# Side-chain swaps in a nanobody against a Swt1-like HEPN protein

The target was a Swt1-like HEPN domain-containing protein from Bacillaceae.

Target sequence: MNTTEFMKEAYGVLYEIETGLRQYIELTMKTTYGVGWFIKAPLTMKYKPYTKHFDNFDYHELISMLRAYSCFDDIPKGVYSQLLMTVPTRNKIAHCKIVNEAEKVELQDTYKLLLKYISLPDEIIS

Starting nanobody, numbered sequentially along the chain: QVQLVESGGGLVQAGGSLRLSCAASGYTVDSLNMGWFRQAPGKEREGVAAMLRGGALTLYADSVKGRFTISRDKGKNTVYLQMDSLKPEDTATYYCAASLTGFFLPPLGHWGQGTQVTVSS

This is the structural model for those sequences.
């Protein structure tokens, strides 16, 4: 496998993780706090208001939300730890730096772990 | 809409091989996350193998790892499951499933009608 193909595969796994996590957070927060959740949720928790749009949240900010609200309490702490371990690898990919085999396996293992806890409706195929 | 047609099931003796096919229409298989699931009588449906779009990752259940291989043929728009060293425990109805997301639930994805695999001892 050449370097380009290797990096395409690593990016592909990261893409599924990050987009899946964003969708899961948005769906869960909307279910818990309603359509206005982006304003209401931090207000309810007495957190500072968010200063940028949710679409602009970075990977590490998405992960942080899983620890900030009780609607995510069913996610085991080991899942949080695994996600946090992928942040350096994600940043390498975002900066077009080459990841090694161990870093790619880390993403794959994280994706496999998330499959056990994140379920999204597939509205497109029906 | 996507349509999935499984084929290739049958009766085979333990230690034998079968290749299941899942022909897709409506979408290219490279644009879909594809998977094989199975259900034996009296058991819950379980994931067997999966392939993320673009071939980014292949996954296998521990019970089939090293014996089963998922693959695709973009020209025929078909996904395959090569099953080698078959065991009686592999007896089940096998389903092909497809999704546009990476986190589909087995019952929520689009499913084929299934193909029966029976492994005799």
């Amino acid at each position: 496998m050449n370097t380009t193909e290797f990096m395409k595969e690593a990016y592909g796994v990261l893409y599924e993780i990050e987009t899946g996590l964003r969708q899961y957070i948005e769906l869960t927060m909307k279910t818990t706090y309603g359509v206005g959740w982006f304003i209401k949720a931090p207000l309810t928790m007495k957190y500072k208001p968010y200063t940028k749009h949710f679409d602009n949240f970075d990977y590490h900010e998405l992960i942080s939300m899983l620890r900030a609200y009780s609607c995510f309490d069913d996610i085991p702490k080991g899942v949080y730890s695994q996600l946090l371990m992928t942040v350096p690898t994600r940043n390498k990919i975002a900066h077009c730096k080459i990841v090694n085999e161990a870093e790619k396996v880390e993403l794959q293992d994280t994706y496999k772990l998330l499959l056990k806890y994140i379920s999204l409706p597939d509205e497109i195929i029906s | 809409q996507v349509q999935l047609v499984e084929s290739g099931g049958g009766l085979v003796q333990a230690g034998g091989s079968l290749r299941l096919s899942c022909a897709a229409s409506g979408y290219t298989v490279d644009s879909l996350n594809m998977g094989w699931f199975r259900q034996a009588p009296g058991k819950e449906r379980e994931g067997v193998a999966a392939m993320l779009r673009g071939g980014a990752l292949t996954l296998y259940a521990d019970s089939v790892k090293g014996r089963f291989t998922i693959s695709r043929d973009k020209g025929k728009n078909t996904v395959y499951l090569q099953m080698d060293s078959l065991k009686p425990e592999d007896t089940a109805t096998y389903y092909c499933a497809a999704s546009l997301t990476g986190f589909f639930l087995p019952p929520l994805g689009h499913w084929g009608q299934g193909t029966q695999v029976t492994v005799s001892s």

All structures and changes in binding were predicted computationally, not measured at the bench.

## A98L + F103I

Both swaps lay in the nanobody's CDR3. A98 only grazed target D122, whereas F103 nestled among target G20, Y111, L114, I118 and L120. The modelled interface deteriorated, and the starting design remained the current lead. The variant could not be placed reliably. Isoleucine, branched near the backbone, may have fitted the ring's hydrophobic site poorly, though the added bulk at 98 could also have been responsible.

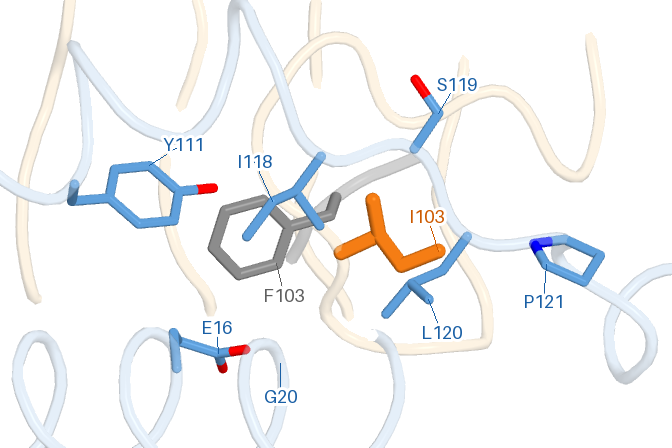
F103I laid onto the earlier pose near target G20, Y111 and I118, with the old side chain gray, the new one orange and target residues blue. These views use one predicted model apiece and draw its polar contacts as dashes; the text counts only contacts that most of the models share.

## L59R

In CDR2, L59 rested against target Y111 and K112. With arginine there, the modelled interface deteriorated sharply. No dependable pose emerged, but a positive charge beside the target's lysine was probably a poor substitute for a nonpolar contact.

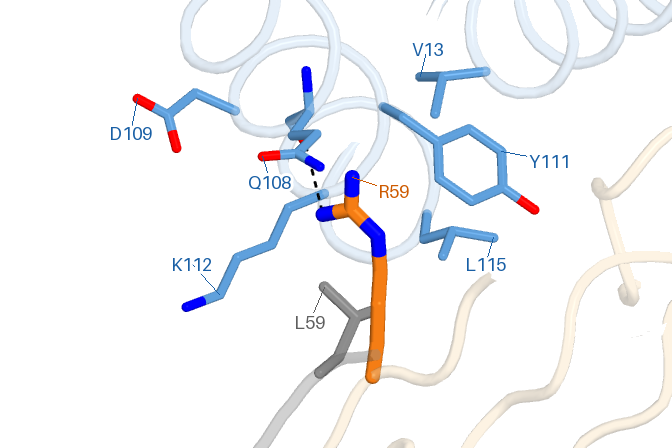
L59R with target Q108, Y111, K112 and L115.

## L52R + G55Y + L105F

The binder's L52 leaned on target Y111, its CDR2 neighbour G55 brushed target E9, and L105 in CDR3 met target S119. A large deterioration of the modelled interface followed, leaving the binding geometry uncertain. Every swap added bulk and one added charge, so crowding or a buried charge was plausible.

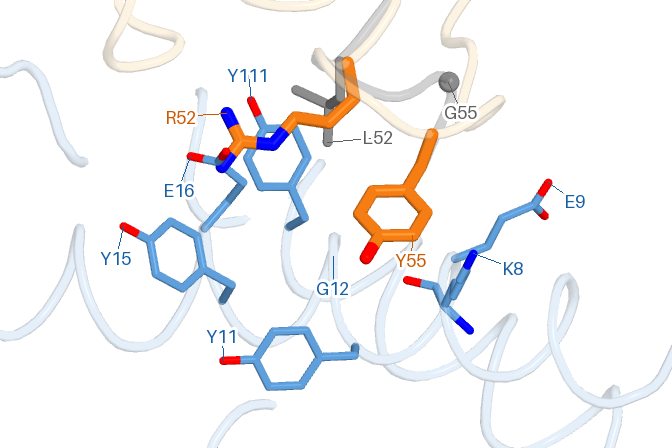
L52R and G55Y laid onto the earlier pose, near target E9, E16 and Y111.

## L52V + R53I + L59P

Within CDR2, L52 and L59 both touched target Y111, L59 also reached target K112, and R53 formed a salt bridge with target E16. The modelled interface deteriorated severely, with no trustworthy placement. Isoleucine cannot make that salt bridge, valine has less reach than leucine, and proline constrains the backbone; any of these might have contributed.

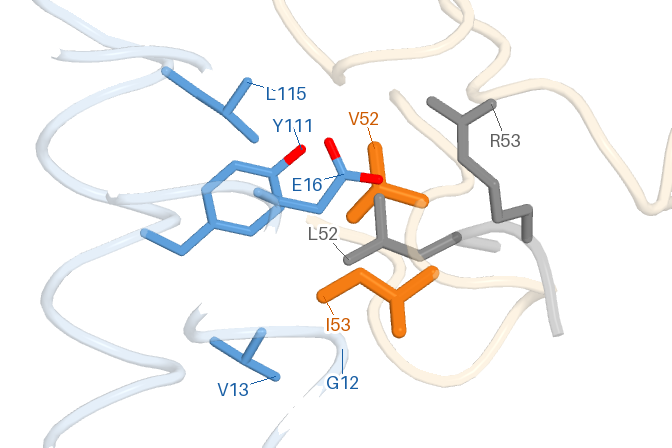
R53I and L52V with target V13, E16 and Y111.

## V29I + F103L + P106G

Neither V29 in CDR1 nor P106 in CDR3 had a lasting target contact, while F103 occupied the hydrophobic patch around target Y111. The modelled interface improved, and this variant became the current lead.

The nanobody shifted. Its L103 kept target G20, Y111, L114 and I118 but left L120, its G106 skimmed target P121, and I29 still had no steady partner. Binder F37 and L59 gained contact with target L115, and framework D62 formed a salt bridge with target K112. Glycine may have freed CDR3 to settle differently, but no swap was tested alone.

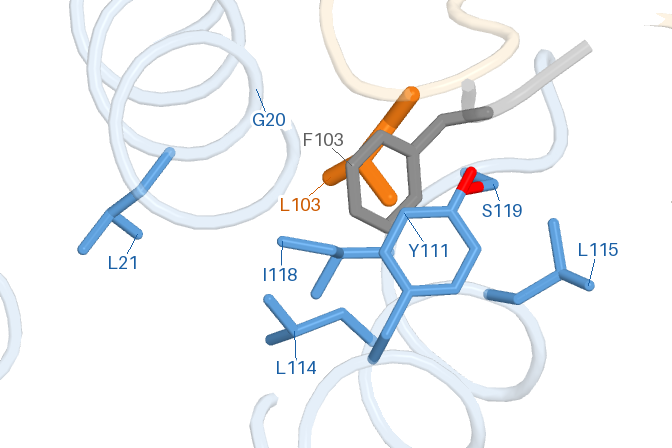
F103L among target G20, Y111, L114 and I118.

## F104I

F104, in CDR3, lay against target L115. This single swap made the modelled interface deteriorate steeply, and the complex had no convincing pose. The broad ring may have covered the helical surface, or supported its own loop, better than isoleucine did.

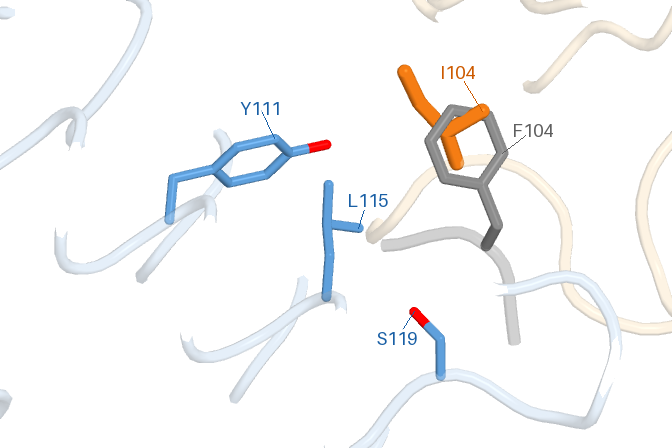
F104I beside target Y111, L115 and S119.

## N33F + L57P + L103Y

N33 in CDR1 hydrogen-bonded to target E16, L57 in CDR2 touched target Q108 and Y111, and binder L103 sat in the hydrophobic patch. The modelled interface deteriorated greatly. Without a reliable pose, the lost hydrogen bond, a proline-distorted CDR2 and a buried tyrosine hydroxyl all remained possible causes.

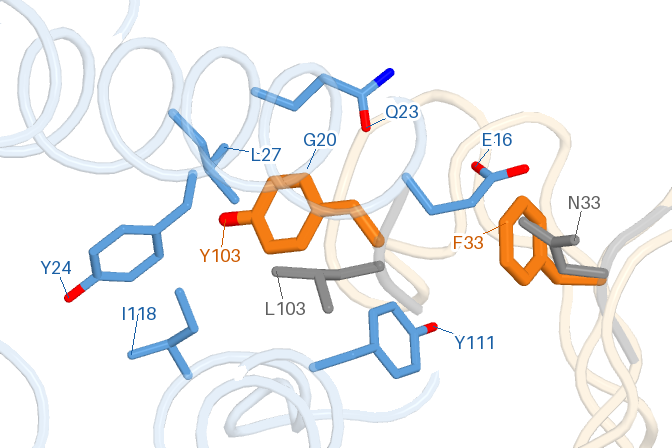
L103Y and N33F laid onto the earlier pose, near target E16, G20, Q23 and Y111.

## A56F + L103S

A56 in CDR2 sat over target G12, and binder L103 contacted target G20, Y111, L114 and I118. Here the modelled interface deteriorated markedly.

In a shifted pose, F56 spread over target E9, G12 and V13, while S103 hydrogen-bonded to target E16 and Y111. Binder L105 moved into the vacated patch, but binder F37, L57 and D62 lost target L115, Y111 and K112, respectively. The rearrangement suggested that the patch favored a nonpolar occupant, although F56 may have shared the blame.

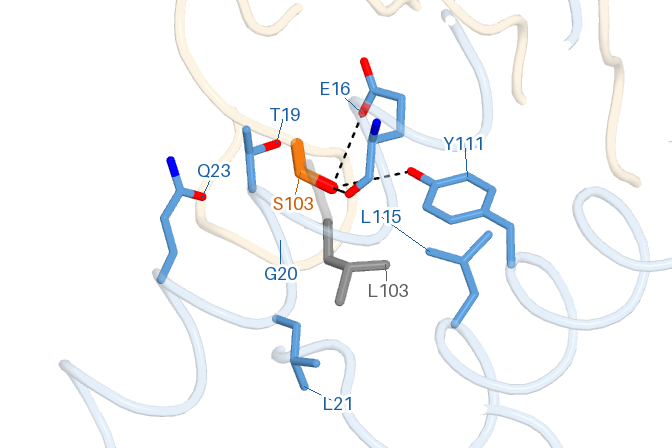
L103S with target E16, G20 and Y111.

## L59A + F104I

Binder L59 spanned target Y111, K112 and L115, and binder F104 also touched that leucine. The modelled interface deteriorated. A59 scarcely reached target K112 and L115, and I104 only brushed target I118 and S119. Binder A56 left target G12, and binder G102 lost its backbone hydrogen bonds to target E16 and Y111. Smaller side chains probably loosened the fit, but the contacts did not explain why the setback was milder than with F104I alone.

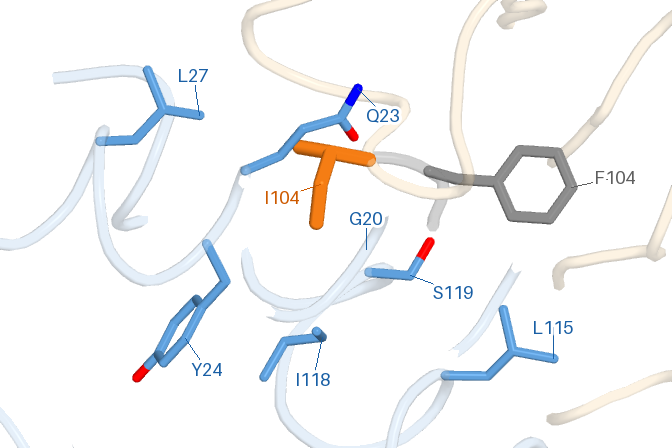
F104I near target L115, I118 and S119.

## G102F

G102 in CDR3 used its backbone to hydrogen-bond with target E16, T19 and Y111. Given a phenylalanine there, the modelled interface deteriorated. The ring found target E16, G20, Y111 and L115, but binder F37 and L59 lost that leucine, and binder T101 lost a hydrogen bond to target Q23. The new bulk seemingly made its contacts at its neighbours' expense.

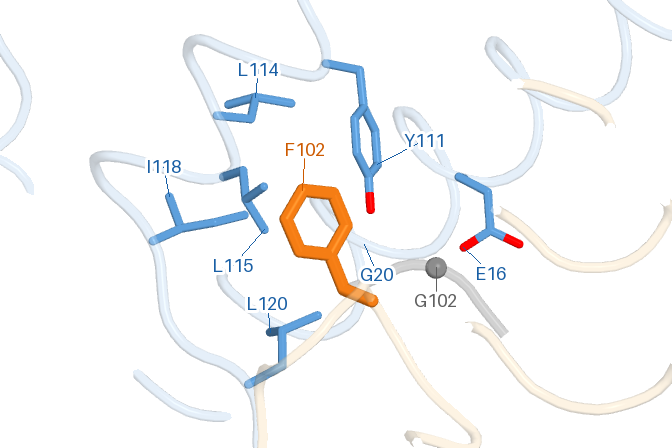
G102F among target E16, G20, Y111 and L115.

## T28S

T28 in CDR1 had no persistent contact with the target. The modelled interface deteriorated with serine, which had none either. Binder L52 and W111 gained target V13 and I125, respectively, while binder A56, L57 and L59 lost target G12, Y111 and L115. No contact at position 28 accounted for the result.

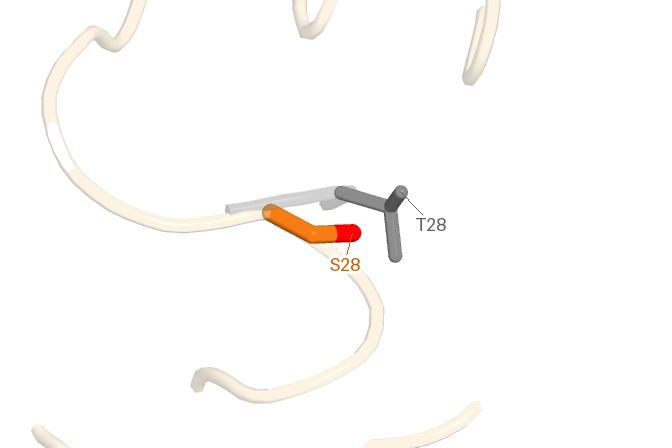
T28S, with no target residue near enough to be drawn.

## A56V

Binder A56 covered target G12, a helical glycine. Valine improved the modelled interface and was carried forward in the current lead. V56 reached target E9 and V13 as well as G12, and the backbone of binder Y60 gained a hydrogen bond to target K112, although binder L59 lost target L115. Glycine leaves a shallow hollow on a helix, which valine probably filled better than alanine.

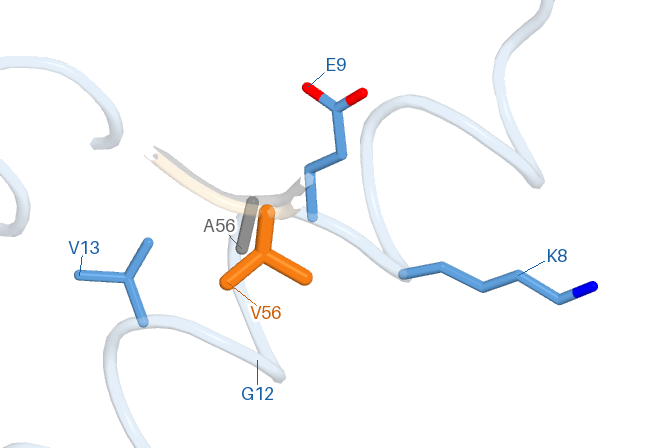
A56V against target K8, E9, G12 and V13.

## L57D + T101K + L105I

Binder L57 lay across target V13, Q108 and Y111. In CDR3, T101 touched target Q23, and L105 touched target Q23 and Y24. The modelled interface deteriorated heavily, and no credible pose remained. Aspartate in a largely nonpolar site was a likely culprit, though its effect could not be separated from the CDR3 swaps.

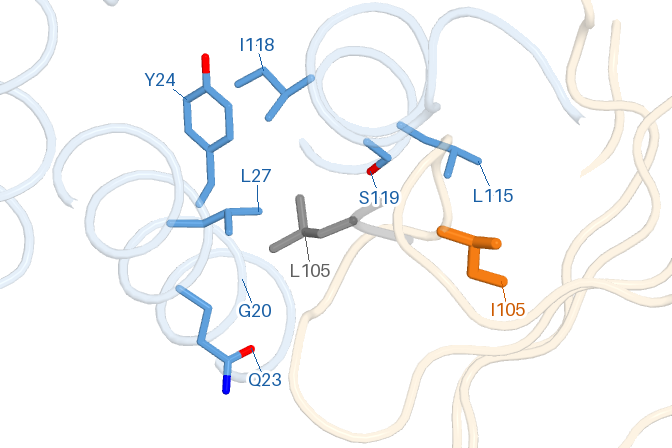
L105I laid onto the earlier pose, near target Q23, Y24 and I118.

## R53E + V56I + F104G

Binder R53 paired with target E16, binder V56 covered target E9, G12 and V13, and binder F104 met target L115. The result was a much deteriorated modelled interface with no well-defined placement. Glutamate at 53 would be expected to repel target E16, and removing the ring at 104 may have compounded the damage.

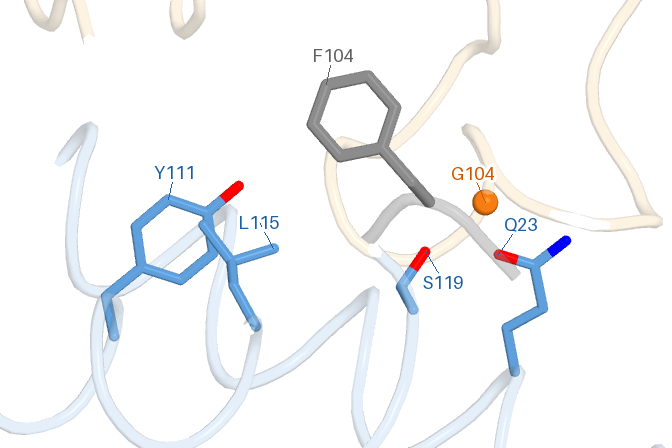
F104G with target Y111, L115 and S119.

## T101G + L103F

Binder T101 rested on target Q23, and binder L103, here returned to its original phenylalanine, contacted target G20, Y111, L114 and I118. Together the swaps improved the modelled interface, making this the current lead.

F103 kept those partners and added target I17 and L115, while G101 only grazed target E16 and Q23. Binder G102 gained a backbone hydrogen bond to target Q23, and binder F104 reached target S119. Glycine's flexibility may have let the ring seat more fully, but neither swap was isolated.

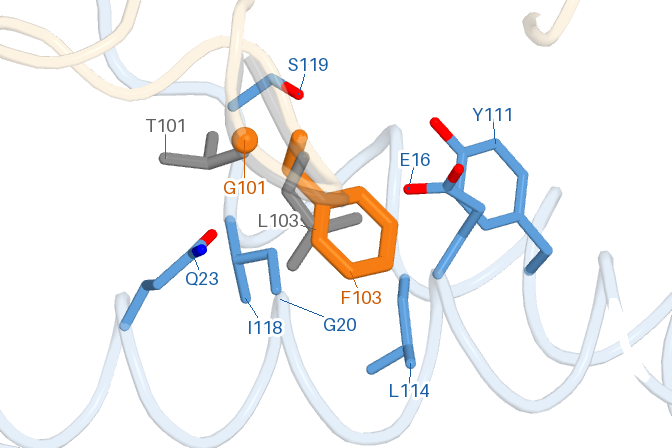
L103F and T101G with target E16, G20, Q23, Y111 and L114.

## V29I + A56V + T101G + P106G

These net swaps defined the best design overall. Its modelled interface was confidently predicted and greatly improved over the start.

Final sequence: QVQLVESGGGLVQAGGSLRLSCAASGYTIDSLNMGWFRQAPGKEREGVAAMLRGGVLTLYADSVKGRFTISRDKGKNTVYLQMDSLKPEDTATYYCAASLGGFFLGPLGHWGQGTQVTVSS

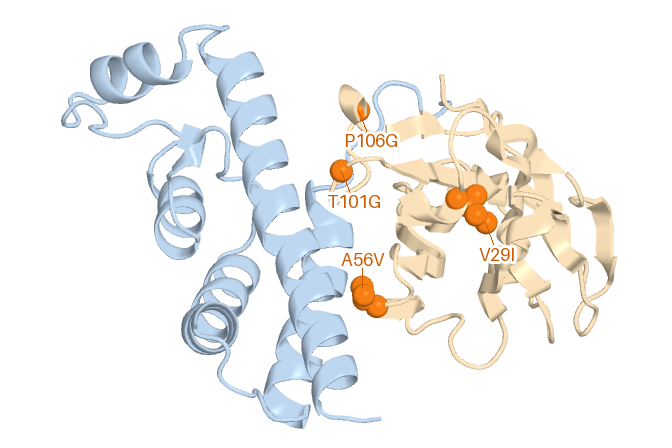
The final complex, with the target pale blue, the binder pale orange and side chains that differ from the start as orange spheres.

## What this target wants from a binder

The predictions favored nonpolar cover for the helical surface around target Y111. In CDR3, that meant a large hydrophobic residue at 103, finally phenylalanine, an aromatic ring at 104 against target L115, and leucine at 105 near target Y24. Glycine was preferred to phenylalanine at binder position 102. Glycines at 101 and 106 accompanied improvements, and the backbone of G106 ultimately hydrogen-bonded to that of target L120.

In CDR2, the favored design had valine at 56 over target G12 and leucines at 52, 57 and 59 around target Y111. Polar partners completed the site: binder N33 and R53 for target E16, and binder D62 and the Y60 backbone for target K112.

Single swaps argued against arginine at binder position 59, isoleucine at 104, a bulky ring at 102 and, for unclear reasons, serine at 28. Combined swaps suggested, less firmly, avoiding prolines or charges in place of the CDR2 leucines, loss of the positive charge at 53, and polar groups at 103.